Student: How does a small helical binder grip a surface that mixes greasy side chains with charged ones? The target is methenyltetrahydrofolate cyclohydrolase from Thermovenabulum gondwanense.

Target sequence: MRPLPSHLSEDQIKYHIDPQKDVDCFSPINVAKITAGEETGFPPCTPQAVIEILNHYQIDLTGKKALILGRSMVVGRPLAMMMLKQNATVTICHTKTKNLFEETKKAEILVAAAGKAKIVKADMVGEGAVVIDVGINVDQNGKLCGDVDFEQVQHKAGMITPVPGGVGSVTSTVLVKHTIKALKQQKAIN

Starting minibinder: SAFARFLAFLGRLYRHFGNRRVLRLYRMVRRMYRRGDLAEQRRFMRNNADNIAELRRIYRESQ

Predicted complex (target, then binder):
Amino acid sequence: MRPLPSHLSEDQIKYHIDPQKDVDCFSPINVAKITAGEETGFPPCTPQAVIEILNHYQIDLTGKKALILGRSMVVGRPLAMMMLKQNATVTICHTKTKNLFEETKKAEILVAAAGKAKIVKADMVGEGAVVIDVGINVDQNGKLCGDVDFEQVQHKAGMITPVPGGVGSVTSTVLVKHTIKALKQQKAIN
Amino acid sequence: SAFARFLAFLGRLYRHFGNRRVLRLYRMVRRMYRRGDLAEQRRFMRNNADNIAELRRIYRESQ
């Protein structure tokens, strides 16, 4: 067994060796299923948690301007396909987006998934927007925080998820439900 | 604690079914246990009470 190469980034290590990444969710066949909107796929837990939150609060995505800040294979890209399946008008933004503030202000639904602590400020959010914070970061005091500056944005948003206690709590429940689904599928074959 | 008993149950569930998603759930619950945040653990158990009961039923029916 070899030691890890010193040049591997933390993200590459997590991608290659982190079993909580839903390894089956990132198989080529499962990625194709999610992209195509097939019901037999296993959506990654975090994007699925976002969809479940929206459904719980009865937010119809049809025709809504939905912006996802972040383009990772774990969250941003699969979530974009899942929101597209729900008939949202989806825009994916990132740190290289020109006129980012113009884009984020248009969003009726803003999903923060950039992985940068408090990068989403109040001047980036339209009045009454639904703000979903997927970020999990550690601040200077060692406390968990999201990608959204909750203290500023909460006064502008129509709805906002906190960190901790928001998407992360739903993500853990989705994992339990997926495990039940997988076991029932296993029993049906045997 | 109830949380610790659930973690041990997931270990048994994995040994019985060999299912990769059970292993992933076990590892997630184990990390939550290691963090030691009792409020987080109680919230998880409360939010998943019906799901946990279903997992236990699946295990019982497989014995």

Tutor: It has to cover exposed hydrocarbon while leaving nearby charges with water or a partner. Here, a target helix presents Leu175, Val176, Ile180 and Leu183, with Lys184 and Lys187 toward one end. Every structure and outcome we discuss is computed, and no affinity is measured.

Student: What do the binder mutations R24E and L55M do? Arg24 pairs with target Asp22 and touches Leu175, while Leu55 rests on target Ile180.

Tutor: Predicted affinity is essentially unchanged, so the start remains the running best. In a shifted pose, Glu24 keeps target Leu175 without the salt bridge, and Met55 adds target Val176. Either both changes are tolerated or they offset each other.

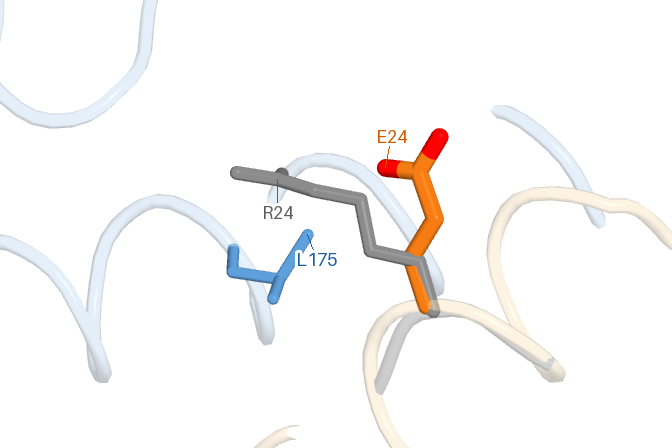
R24E beside target Leu175, with the old side chain gray, the new one orange and target residues blue. Only one of the repeated predictions is pictured each time, with dashes for its possible hydrogen bonds; the description keeps to bonds found in a majority of the models.

Student: And N19Q with R20N? Loop residue Asn19 touches target Leu183 and hydrogen-bonds to Gln186; Arg20 pairs with target Asp24.

Tutor: The variant ranks far worse, with no reliable pose. The longer glutamine may misplace the loop's amide, though either mutation could be responsible.

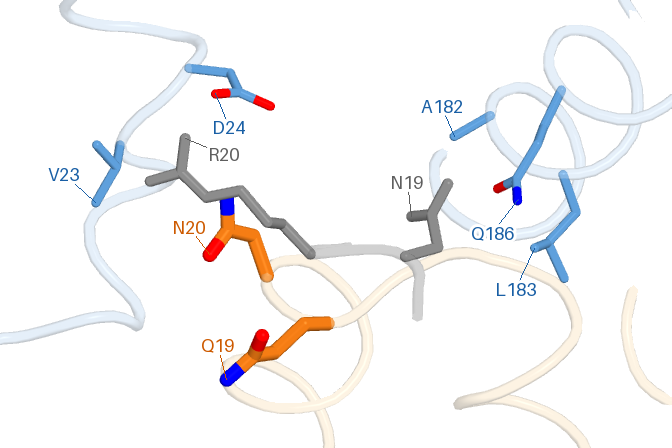
N19Q and R20N overlaid on the earlier pose, near target Asp24, Leu183 and Gln186.

Student: What about R21T and I58V? Arg21 pairs with target Asp22, touches Phe42 and Ala182, and makes a backbone hydrogen bond with Thr179. Ile58 contacts target Leu183 and Lys184.

Tutor: Predicted binding is stronger, and this becomes the running best. Thr21 nestles against target His178, Thr179 and Ala182, while Val58 keeps Leu183. The pose moves and both salt bridges to target Asp22 disappear, so a closer fit of smaller side chains may outweigh them.

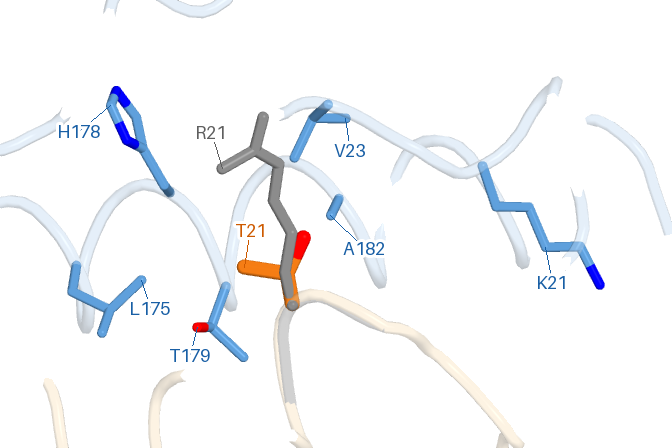
R21T among target His178, Thr179 and Ala182.

Student: Then R15K and R30L? Arg15 hydrogen-bonds to target His7, and Arg30 grazes target Leu4.

Tutor: It ranks about the same, and neither mutation is kept. Neither new residue holds a lasting contact, suggesting that those peripheral interactions contribute little.

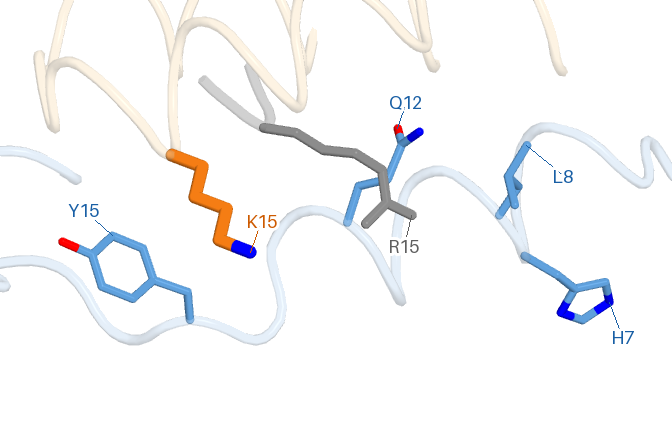
R15K near target His7, Leu8, Gln12 and Tyr15.

Student: How about R20Q and F44L? Arg20 now touches target Ile17 as well as pairing with Asp24, and Phe44 lies on target Ser172 and Val176.

Tutor: Predicted affinity increases, and both join the running best. Gln20 has no steady partner and Leu44 only brushes target Ser172, but the binder resettles with its Asn48 against target Val176. Removing bulk may permit better seating. The salt bridge looks dispensable, which casts more suspicion on N19Q earlier.

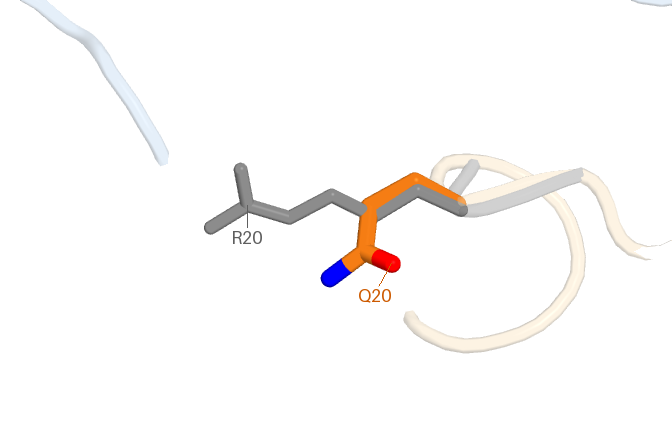
R20Q, with no target residue close enough to be drawn.

Student: What follows from R12P, R15D, T21V and R34E? Of these, only Thr21 has steady contacts, with target His178, Thr179 and Ala182.

Tutor: This is expected to be a stronger binder, so all four enter the running best. Val21 keeps the same neighbors, and binder Val58 gains target Lys184. Swapping a hydroxyl for a methyl may suit that niche. The other three still make no steady contact, but losing three arginines lowers the binder's positive charge, so credit cannot be assigned.

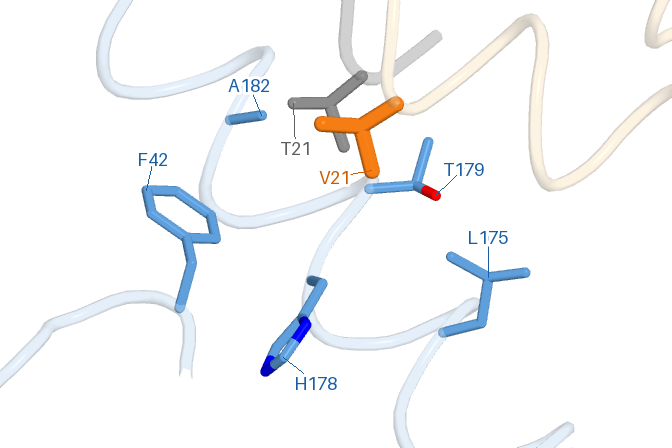
T21V among target Phe42, Leu175, His178, Thr179 and Ala182.

Student: Consider R27H, N51V, E54D and V58A. Arg27 skims target Asp22, and Asn51 touches target Val176 and Ile180. Glu54 lies on target Ile180 and pairs with Lys184, while Val58 covers target Leu183 and Lys184.

Tutor: Predicted binding is much weaker. The pose shifts, with His27 reaching target Tyr15 and Ile17, and Val51 adding target Lys177. However, Asp54 loses the salt bridge, Ala58 loses its contacts, and binder Glu61 parts from target Lys187. The shortened side chains probably loosen the third helix's grip.

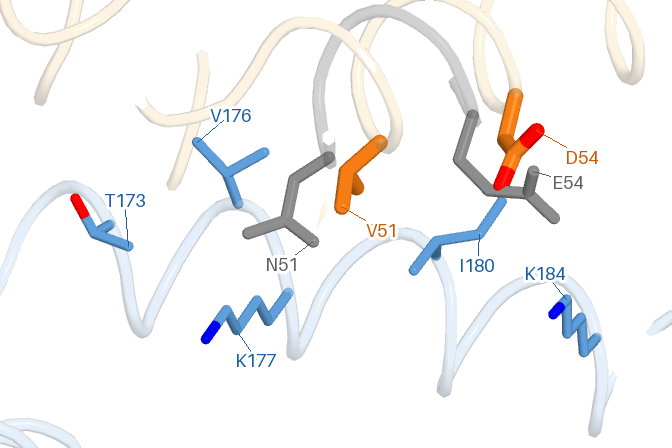
N51V and E54D near target Val176, Lys177, Ile180 and Lys184.

Student: And R5D, V21L, L44F and V58I? Arg5 has no steady contact and Leu44 brushes target Ser172. Val21 sits by target His178, Thr179 and Ala182, and Val58 by Leu183 and Lys184.

Tutor: It ranks far worse. Leu21 trades target Ala182 for Val23, Phe44 regains target Val176, and Ile58 keeps the same partners. Asp5 stays clear. Binder Leu55 loses its contact with target Thr179, so the three larger side chains may prop the helices apart.

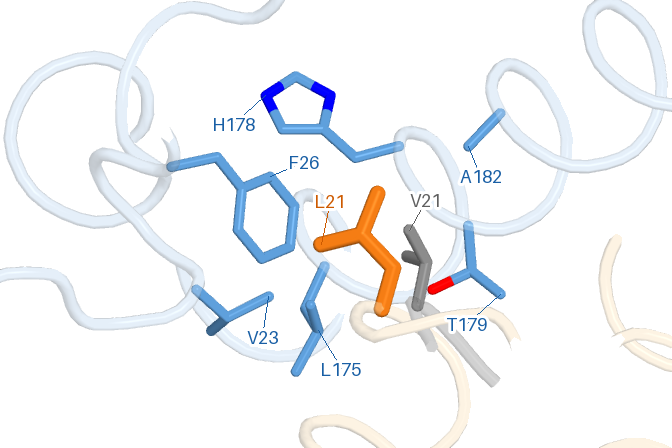
V21L near target Val23, His178, Thr179 and Ala182.

Student: What of R43Q and L55N? Arg43 lightly touches target Gly165 and Ser169; Leu55 lies against target Thr179 and Ile180.

Tutor: Predicted affinity decreases sharply, and no dependable pose emerges. Methionine appears tolerated at 55, so the likely problem is a short polar amide where hydrocarbon is needed, although R43Q may contribute.

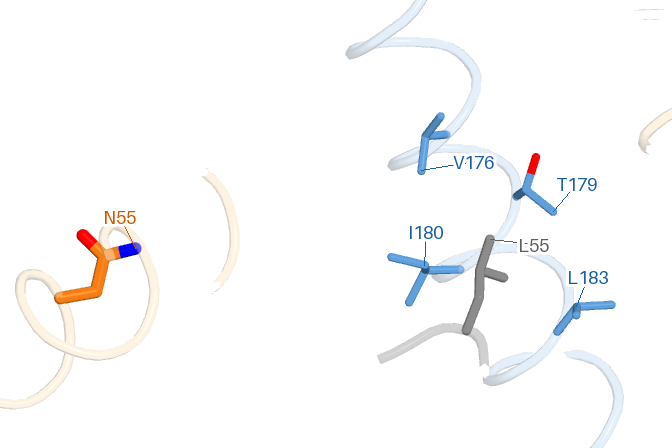
L55N overlaid on the earlier pose, near target Val176, Thr179, Ile180 and Leu183.

Student: Suppose we take R24L, R27E, N51P and R57F. On the target, Arg24 touches Leu175, Arg27 skims Asp22, Asn51 contacts Val176 and Ile180, and Arg57 sits near the like-charged Lys184.

Tutor: The variant is expected to be a much weaker binder, and its placement is uncertain. Proline lacks the backbone NH that a helix needs, so Pro51 may distort the third helix and mask any relief of repulsion at 57.

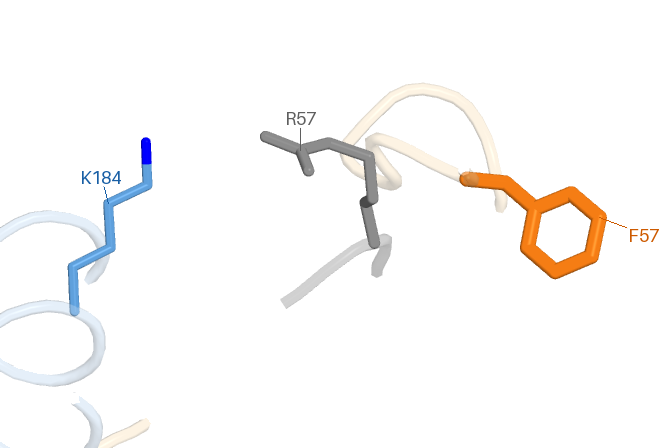
R57F overlaid on the earlier pose, beside target Lys184.

Student: What happens with E40Q and E54V? Glu40 has no steady contact, while Glu54 touches target Ile180 and pairs with Lys184.

Tutor: Predicted binding weakens greatly. The binder shifts, Gln40 remains unengaged, and Val54 retains only target Ile180. Together with the aspartate variant, this suggests that position 54 needs both length and negative charge, though neither variant isolates it.

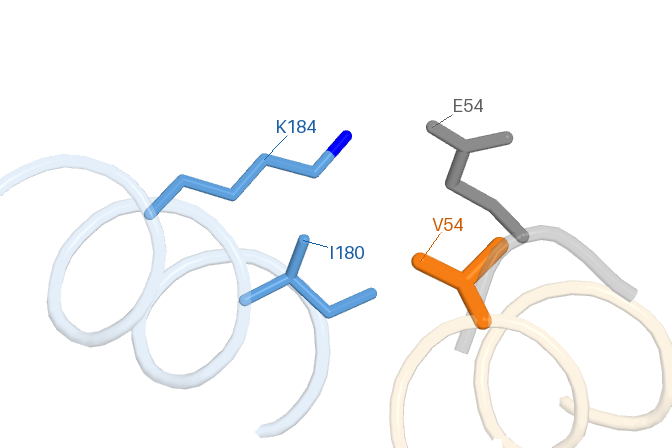
E54V beside target Ile180 and Lys184.

Student: And E40K with S62M? Glu40 is clear of the target, and Ser62 just reaches target Lys187.

Tutor: This ranks far worse. Met62 gains target Gln186 and Lys187, but as the pose moves, binder Asn19 loses target Leu183 and Gln186, and binder Val21 loses target Ala182. Methionine may displace the loop. Lys40 makes no steady contact, yet its reversed charge could also matter.

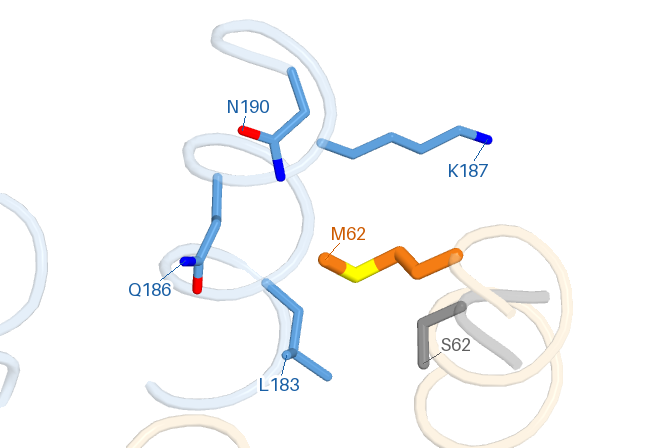
S62M near target Leu183, Gln186, Lys187 and Asn190.

Student: How do Y14F, L25F, N48W and N51E fare? Tyr14 has no steady contact, and Leu25 touches target Leu175 and Thr179. Asn48 hydrogen-bonds to target Thr173 and touches Val176; Asn51 contacts target Val176 and Ile180.

Tutor: Predicted affinity falls steeply. Trp48 still hydrogen-bonds to target Thr173, Glu51 keeps its neighbors, and Phe14 stays clear. But the pose shifts, and both Phe25 and binder Leu55 are out of contact with target Thr179. The new rings may be too bulky for close seating.

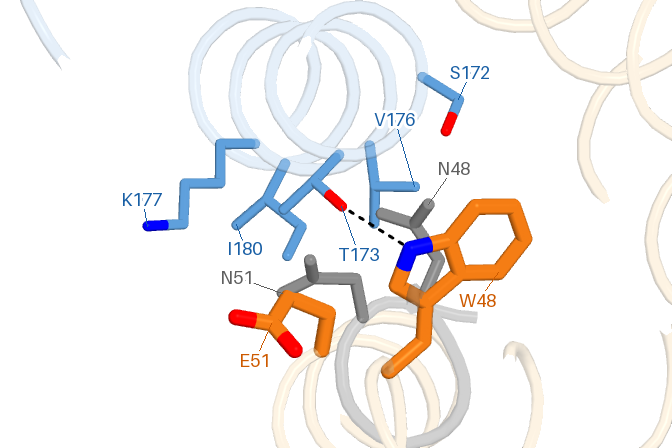
N51E and N48W near target Ser172, Thr173, Val176 and Ile180.

Student: What about V21Q, R43Y, N48L and N51Y? Val21 fills its niche by target Ala182, Arg43 grazes target Gly165 and Ser169, Asn48 bonds to target Thr173, and Asn51 touches target Val176 and Ile180.

Tutor: A much weaker binder is expected. Gln21 gains a backbone hydrogen bond with target Thr179 but loses His178, and Leu48 cannot hydrogen-bond to target Thr173. Tyr43 brushes target Ser169, and Tyr51 adds Lys177. Binder Leu55 again leaves target Thr179 in a shifted pose, consistent with crowding.

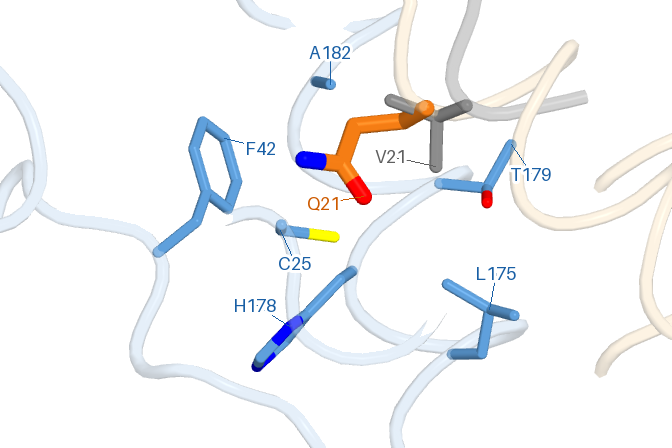
V21Q near target His178, Thr179 and Ala182.

Student: And L25M with E40W? Leu25 contacts target Leu175 and Thr179, while Glu40 has no steady partner.

Tutor: It ranks far worse, without a trustworthy pose. Flexible methionine may fit less snugly than leucine. However, every variant replacing Glu40 also fares badly, and the contacts don't explain what that residue might contribute.

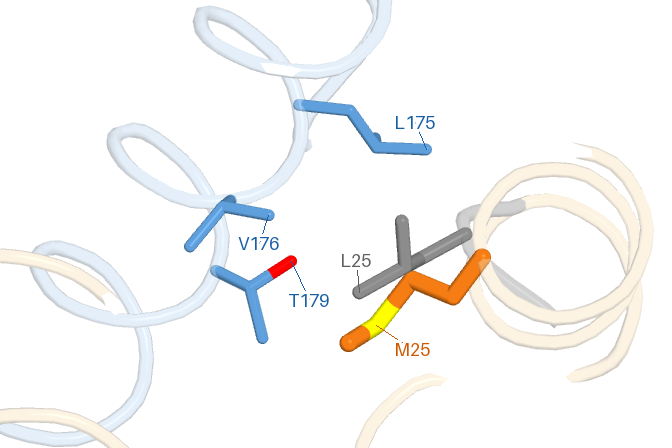
L25M overlaid on the earlier pose, near target Leu175, Val176 and Thr179.

Student: Which design is best overall?

Tutor: The one carrying R12P, R15D, R20Q, R21V, R34E, F44L and I58V. It ranks far better than the start and has a confidently predicted interface.

Final sequence: SAFARFLAFLGPLYDHFGNQVVLRLYRMVRRMYERGDLAEQRRLMRNNADNIAELRRVYRESQ

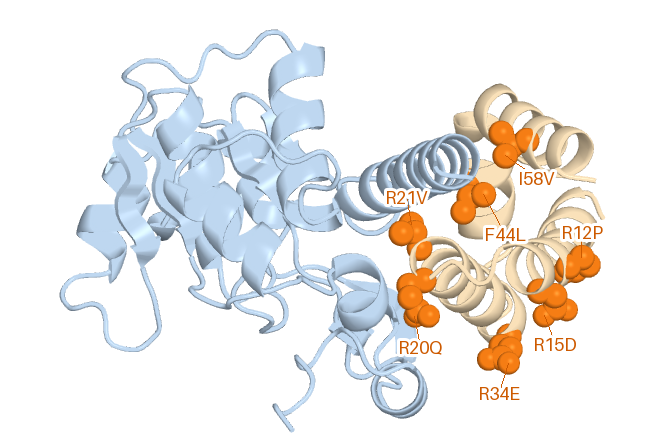
The final complex, with the target pale blue, the binder pale orange and side chains that differ from the start as orange spheres.

Student: So what does this target want from a binder?

Tutor: The predictions favor close, nonpolar coverage of its helix. Binder Leu13, Phe17 and Val22 gather around target Leu183, while binder Leu25, Met28 and Leu55 cover the stretch from target Ser172 to Ile180. Binder position 21 favors a small, branched side chain such as valine, with valine also at 58 and leucine at 44.

They also favor keeping the polar anchors: binder Asn19 to target Gln186, binder Asn48 to target Thr173, and binder Glu54 and Glu61 to target Lys184 and Lys187. Salt bridges to target Asp22 and Asp24 appear optional.

The predictions argue against extra bulk at binder positions 21, 25, 44 and 48, a polar residue at 55, proline at 51 and shortening Glu54, and they suggest leaving Asn51 and Glu40 alone. Since mutations always come in groups here, each of these preferences is an inference.